Mutating a nanobody against the redox-active protein YtxJ

A binder at this site has to cover aromatic and aliphatic side chains while accommodating the charges around them. The target is the bacillithiol system redox-active protein YtxJ from a Flavobacteriaceae bacterium, possibly just one domain of it. One helical stretch presents R55, K56, A59, K60 and E63, and another presents Y114, D115, L117 and T118, with S112, H113 and D120 nearby.

Target sequence: MGLFDIFSKNEASTYKWNFIESTEALSFVIEQSENKTVVLVKHSTRCGISASVLRKLEAKIAEIEYPDHLFCMIKVIENREVSNEVVSRFGVQHESPQLLVLKNKAVQRHGSHYDVLTIDF

Starting nanobody: QVQLAETGGGLVQPGGARTLSCAASESISSFRMMGWYRQAPGKPRELVAEIFRNDFAYYGDSLKGRFTISRDNAANTVNLQMNNLAPEDTALYYCNALRKVSSDYAEYWGQGTQVTVSS

Computed backbone of the complex, before any changes:
């Protein structure tokens, strides 16, 4: 057993993206917001700004543990119907990238573009 | 017009340390993000570090662990602490800031400060 193994066991955040690919999955995640903080991210696979912001957001999430959070992603080009349902359900104008914080089935905070990186959750 | 002024550049020995400072003509709390970029001769400008209003900091891939960006609201500066400097860190270092204007962003740049790491 090496000394580095002992001191290098430093747990980083274990977040994973839960991809929301149906309106039924969206409804399930909204229900989960009664027990967890849901971080719902809209990402465009055709937009360089969205990719850049996503990389930085992932670095931010990895800094600490979020045991009571659920990280969800909607790929807005591939799953347009889900993205539109978020607008219908919450009345938040669609933008990409966009981050919405859900608690108790309601949007607590949201931000778009570079503001995504300034939202606390 | 917003002015950004970098200080702290100069000649440094390999393995040395240096702190760059960026003073703004307006409150740094008015910017969504302030950061540092660098450009070595013949290379594209690259991100070194940026810090957001909520103190989230993001670093260029090769620079994490050696460089630390911080905000000093009392001095109205954003500072870059650079450690273990090597010749490949030789570059013109620019301060950068973003302010949200309506639905867009205004971007501001300083004139840059040269950091030269002797070989």
């Amino acid at each position: 057993m090496g000394l580095f193994d002992i001191f290098s066991k430093n747990e980083a955040s274990t977040y994973k993206w839960n991809f929301i690919e149906s309106t039924e999955a969206l409804s399930f995640v909204i229900e989960q917001s009664e027990n967890k903080t849901v971080v719902l991210v809209k990402h465009s696979t055709r937009c360089g700004i969205s990719a850049s912001v996503l990389r930085k957001l992932e670095a931010k999430i990895a800094e600490i543990e979020y045991p009571d959070h659920l990280f969800c992603m909607i790929k807005v080009i591939e799953n347009r119907e889900v993205s539109n349902e978020v607008v219908s359900r919450f009345g938040v104008q669609h933008e990409s990238p966009q981050l919405l914080v859900l608690k108790n089935k309601a949007v607590q905070r949201h931000g778009s573009h570079y503001d995504v990186l300034t939202i606390d959750f | 017009q917003v002015q950004l002024a970098e200080t702290g550049g100069g000649l440094v020995q390999p393995g040395g340390a240096r702190t760059l400072s960026c003073a703004a003509s307006e409150s740094i709390s008015s910017f969504r993000m302030m950061g540092w970029y660098r450009q070595a001769p013949g290379k594209p400008r690259e991100l070194v570090a940026e810090i957001f209003r909520n103190d989230f900091a993001y670093y260029g891939d090769s620079l994490k662990g050696r460089f630390t960006i911080s905000r000093d609201n009392a001095a109205n500066t954003v500072n870059l602490q650079m450690n273990n400097l090597a010749p490949e860190d030789t570059a013109l270092y620019y301060c950068n800031a973003l302010r949200k204007v309506s639905s867009d962003y205004a971007e501001y740049w300083g004139q840059g400060t040269q950091v030269t790491v002797s070989s």

Residues are numbered sequentially along each chain, not by an antibody scheme. All structures and binding changes here come from computer prediction, not from experiment.

At the start, the nanobody's CDR2 spans both stretches, with E50 pairing with target K56 and with F52, F56 and Y58 supplying aromatic packing. Binder R32 and K100 form salt bridges with target D115, while binder L98 and Y105 lie against target Y114. This design is the first running best.

The first variant, F52V in CDR2, ranks far lower. The phenylalanine rests on target L117 and T118, whereas with valine the nanobody has no reliable predicted placement. A short, branched side chain probably cannot reach across this nonpolar patch, and F52 stays.

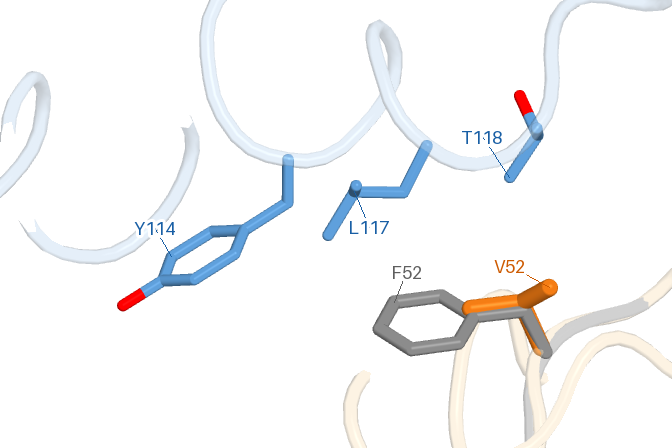
F52V laid onto the earlier design's pose near target Y114, L117 and T118, with the old side chain gray, the new one orange and target residues blue. Each close-up shows one of several predicted models, with close polar atoms joined by dashes; the text counts only contacts that most of the models share.

L98I and E107K, both in CDR3, together rank better. Isoleucine keeps the leucine's packing on target Y114. The lysine just grazes that tyrosine, where the glutamate had no steady contact, and binder N54 gains a hydrogen bond to target D120. The credit cannot be divided, and both mutations enter the running best.

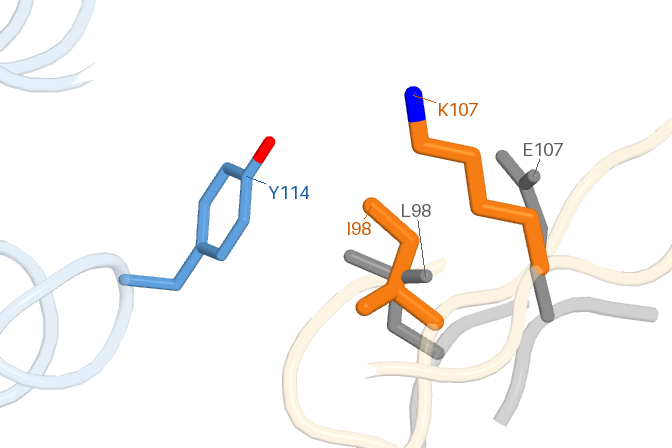
L98I and E107K beside target Y114.

With R53L and F56L in CDR2, predicted affinity falls sharply. Binder R53 had leaned on target T118, and F56 on target K60 and L117, but the variant cannot be placed with confidence. Losing either the long arginine or the broad ring could be responsible, so both are retained.

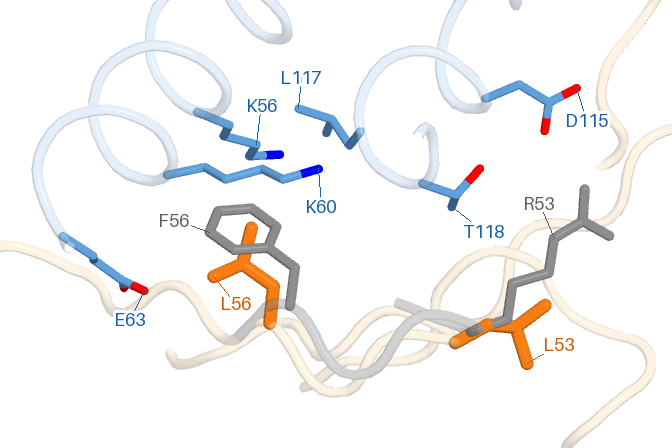
F56L and R53L with target K56, K60, E63, D115, L117 and T118.

The CDR2 pair F52W and A57R is superior by the score and becomes the running best. Tryptophan covers target Y114 and L117, where phenylalanine covered L117 and T118. Position 57 only brushes target E63, before and after. In CDR3, Y105 gains a hydrogen bond to the backbone of target S112, and K107 now packs and hydrogen-bonds with target Y114. Given the valine result, a large ring at 52 is a plausible cause, although it is not tested alone.

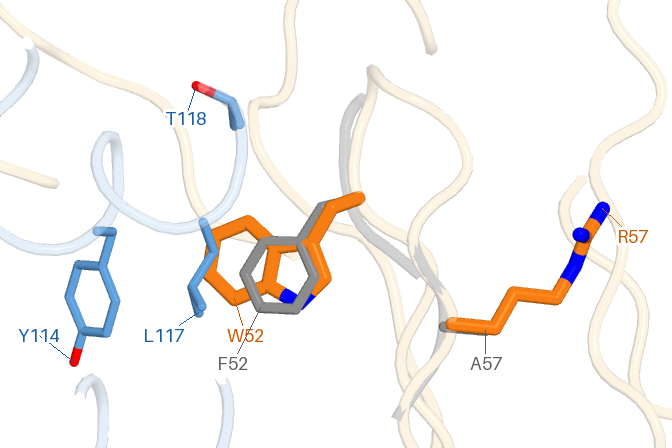
F52W and A57R with target Y114, L117 and T118.

Combining E50R and Y58Q in CDR2 is predicted to destabilize the complex severely, leaving no trustworthy pose. Binder E50 had formed a salt bridge with target K56, and Y58 had lain across target K56 and A59. Arginine would put like charges together, and glutamine lacks a flat packing face. Either could do the damage, and neither is kept.

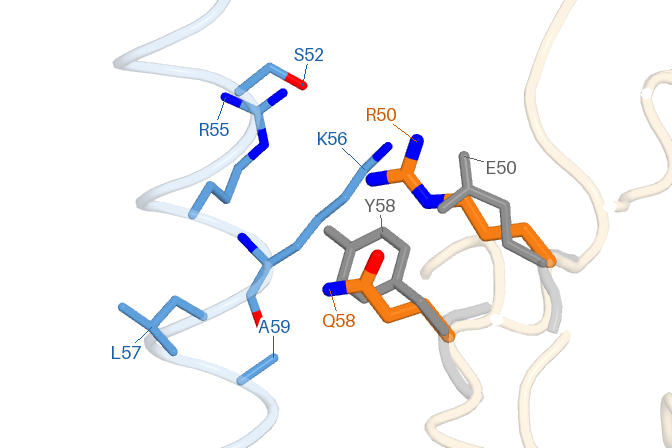
Y58Q and E50R laid onto the earlier design's pose, near target S52, R55, K56, L57 and A59.

R32V in CDR1 raises predicted affinity and is carried forward. The arginine packed against target D115 and formed a salt bridge with it, while valine makes only glancing contact with target Y114, D115 and T118. The contacts do not explain the gain. Perhaps a second bulky cation is unnecessary when binder K100 already serves D115.

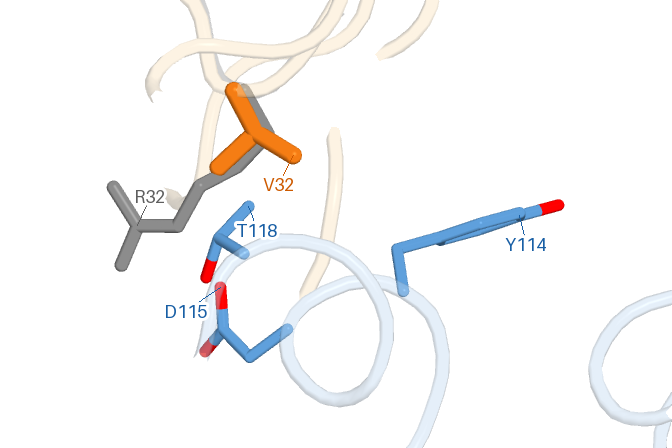
R32V with target Y114, D115 and T118.

V101I in CDR3 ranks about level with the running best and is not adopted. Neither side chain holds a contact with the target, so the added carbon has nothing there to pack against.

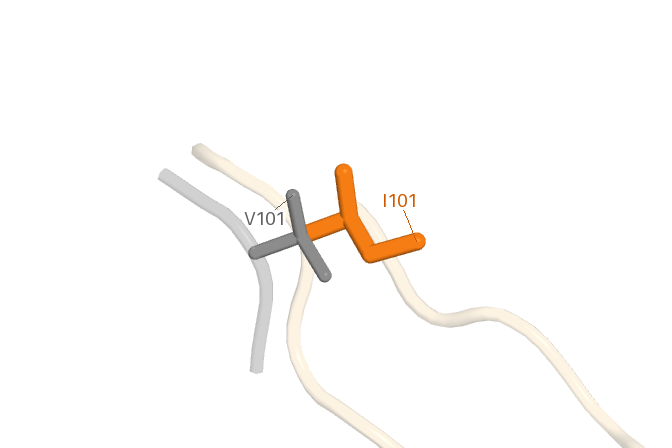
V101I, with no target residue close enough to draw.

S103G, also in CDR3, leaves predicted affinity essentially unchanged. Neither serine nor glycine steadily touches the target, and the serine stays.

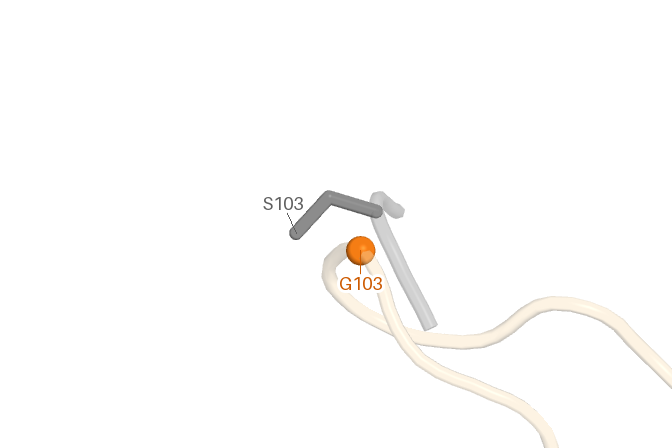
S103G, with no target residue in drawing range.

A variant with Y58R in CDR2 and I98L and Y105Q in CDR3 is far inferior by the score and is discarded, its pose uncertain. Binder Y58 had hydrogen-bonded to target R55 and packed on K56 and A59, a basic neighborhood likely to repel arginine. Binder Y105 had covered target H113, Y114 and D115, with hydrogen bonds to D115 and the S112 backbone. Leucine at 98 packed on target Y114 in the starting design just as isoleucine does, so the lost tyrosines are the likelier causes.

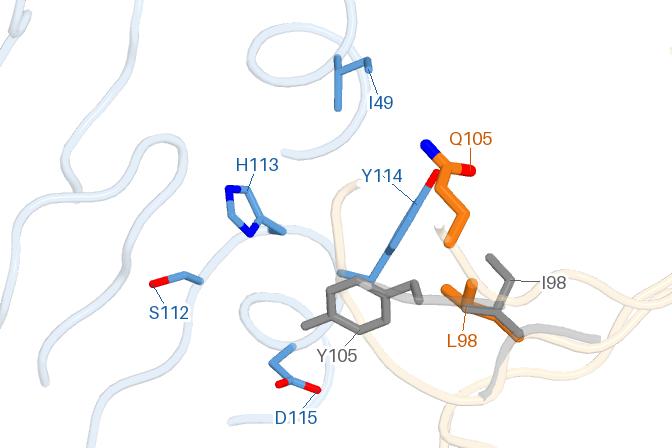
Y105Q and I98L laid onto the earlier design's pose, near target I49, S112, H113, Y114 and D115.

N54G in CDR2, combined with V101I, ranks about the same and is set aside. Glycine gives up the asparagine's packing on target T118 and its hydrogen bonds to D120 and the backbone of L117 and T118. Position 101 remains out of contact. Binder R53 settles onto target T118, which may compensate.

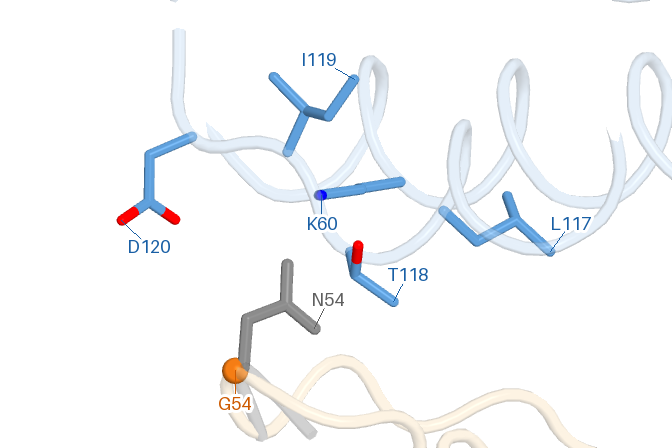
N54G with target K60, L117, T118, I119 and D120.

Predicted affinity falls with R57L in CDR2 plus Y105H and K107M in CDR3. Position 57 still only skims target E63. Histidine keeps the packing on target Y114 and the hydrogen bond to D115, but loses the tyrosine's bond to the S112 backbone and its packing on H113 and D115. Methionine cannot make the lysine's hydrogen bond to target Y114 and scarcely meets the ring. The thinner CDR3 contacts probably account for the drop, and all three mutations are left behind.

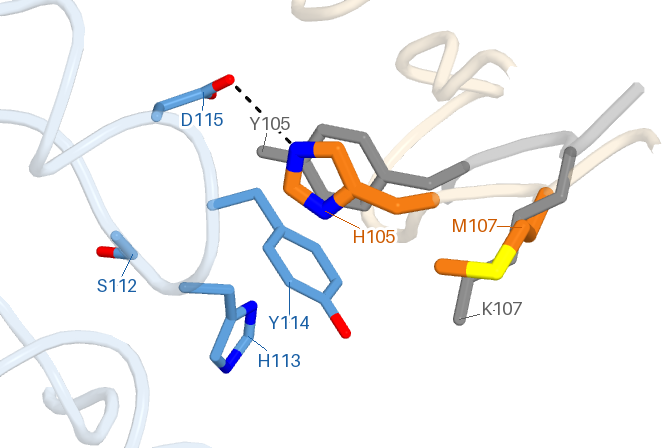
Y105H and K107M with target S112, H113, Y114 and D115.

D55G makes no appreciable difference to the ranking. Although this position lies in CDR2, neither residue engages the target steadily, and the running best keeps its aspartate.

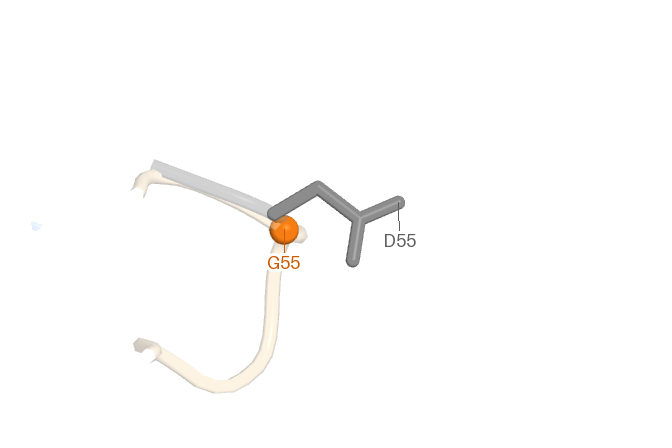
D55G, with no target residue near enough to show.

R53Q in CDR2 with Y105I in CDR3 ranks much worse and is dropped. Glutamine loses the arginine's light touch on target T118. Isoleucine retains packing on target Y114 but none of the tyrosine's other contacts. Elsewhere, binder I98 comes off Y114, K107 loses its hydrogen bond to that residue, and N54 loses its bond to target D120. This suggests that Y105 helps seat its neighbors, though R53Q may share the blame.

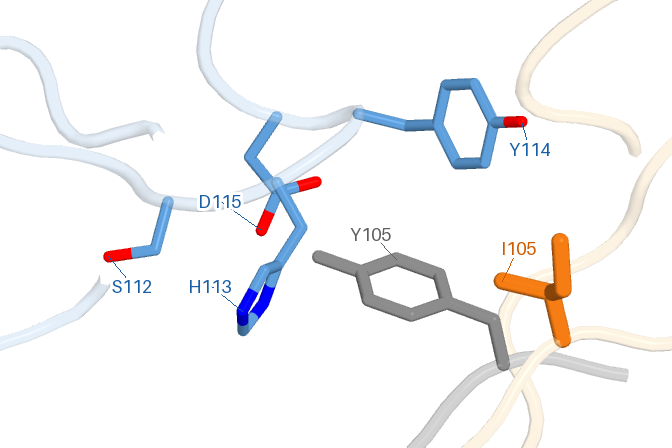
Y105I with target S112, H113, Y114 and D115.

A106I in CDR3 is about equal by the score and is not kept. Despite sitting between two contacting residues, neither alanine nor isoleucine makes a lasting contact with the target.

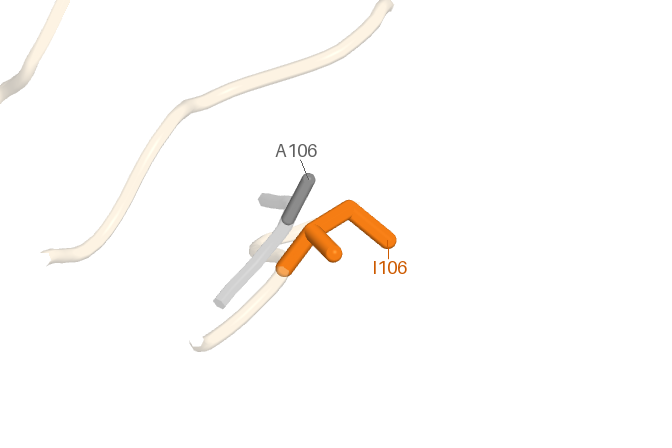
A106I, with no target residue within drawing distance.

F31L in CDR1, together with N54G and V101I, is predicted to stabilize the complex, and all three join the running best. Positions 31 and 101 have no steady target contact before or after. Glycine 54 trades the asparagine's hydrogen bonds for faint contact with target T118 and D120, and binder R53 again packs on T118. Because N54G with V101I was neutral, F31L appears to make the difference in this combination. The contacts do not show why, though an effect on loop shape is possible.

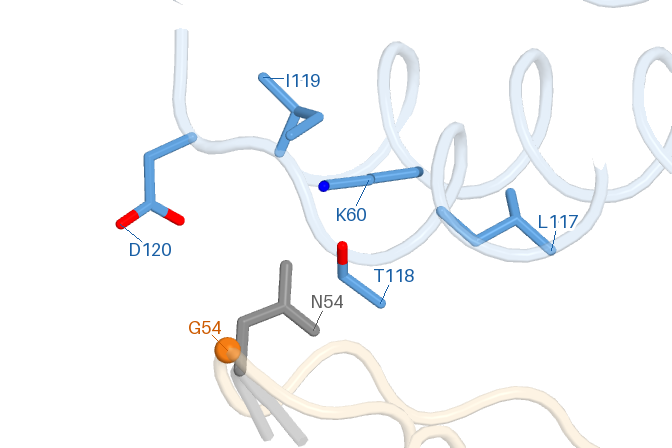
N54G with target K60, L117, T118, I119 and D120.

M34V in CDR1 and S102R in CDR3 rank neither clearly higher nor lower. Both positions stay off the target, even with the longer arginine, and the running best is unchanged.

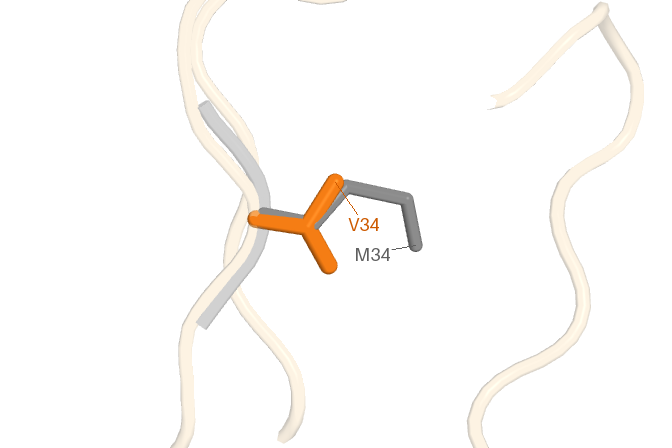
M34V, with no target residue close enough to appear.

With G54N in CDR2 and K100R in CDR3, predicted affinity holds roughly steady, so neither is adopted. Asparagine recovers its packing on target T118 and its hydrogen bonds to D120 and the L117 and T118 backbone. Arginine preserves the lysine's salt bridge with target D115. Meanwhile, binder V32 loses its packing on target Y114 and R53 its packing on T118, which may offset the restored bonds.

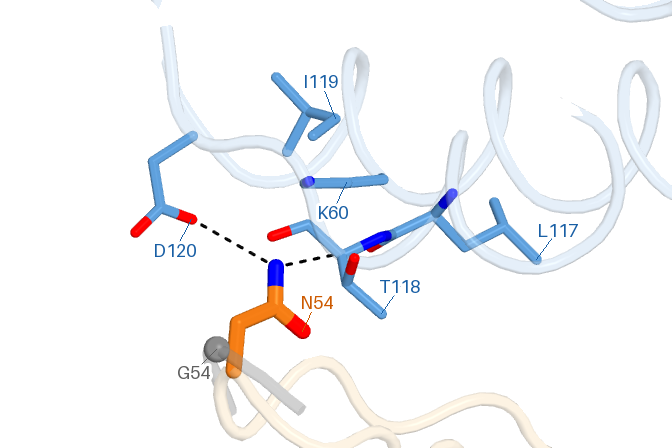
G54N with target K60, L117, T118, I119 and D120.

The best design overall therefore carries F31L, R32V, F52W, N54G, A57R, L98I, V101I and E107K. It ranks far higher than the starting nanobody, and its interface is predicted with confidence.

Final nanobody: QVQLAETGGGLVQPGGARTLSCAASESISSLVMMGWYRQAPGKPRELVAEIWRGDFRYYGDSLKGRFTISRDNAANTVNLQMNNLAPEDTALYYCNAIRKISSDYAKYWGQGTQVTVSS

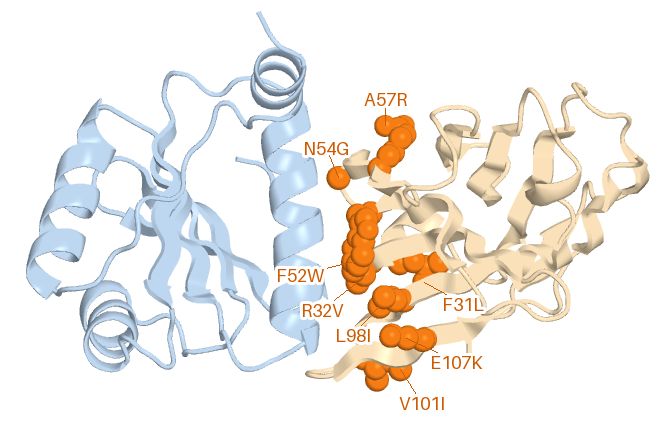
The whole final complex, with the target pale blue, the binder pale orange and side chains that differ from the start shown as orange spheres.

The predictions favor a binder that surrounds target Y114 and covers L117. A large aromatic at binder position 52 spans the two, while V32, I98 and K107 close around Y114, the lysine adding a hydrogen bond. Tyrosine suits position 105, where it both packs and hydrogen-bonds along target S112 to D115. Toward the other helix, the favored designs keep the rings of F56 and Y58, with an acidic E50 facing target K56. Target D115 pairs with binder R53 and with either lysine or arginine at 100.

The predictions argue against valine at 52 and arginine at 32. Every variant that replaces binder E50, R53, F56, Y58 or Y105 ranks lower, although none of these is changed alone. The hydrogen bonds of binder N54 appear dispensable, and mutations away from the interface mostly change little, with F31L the apparent exception.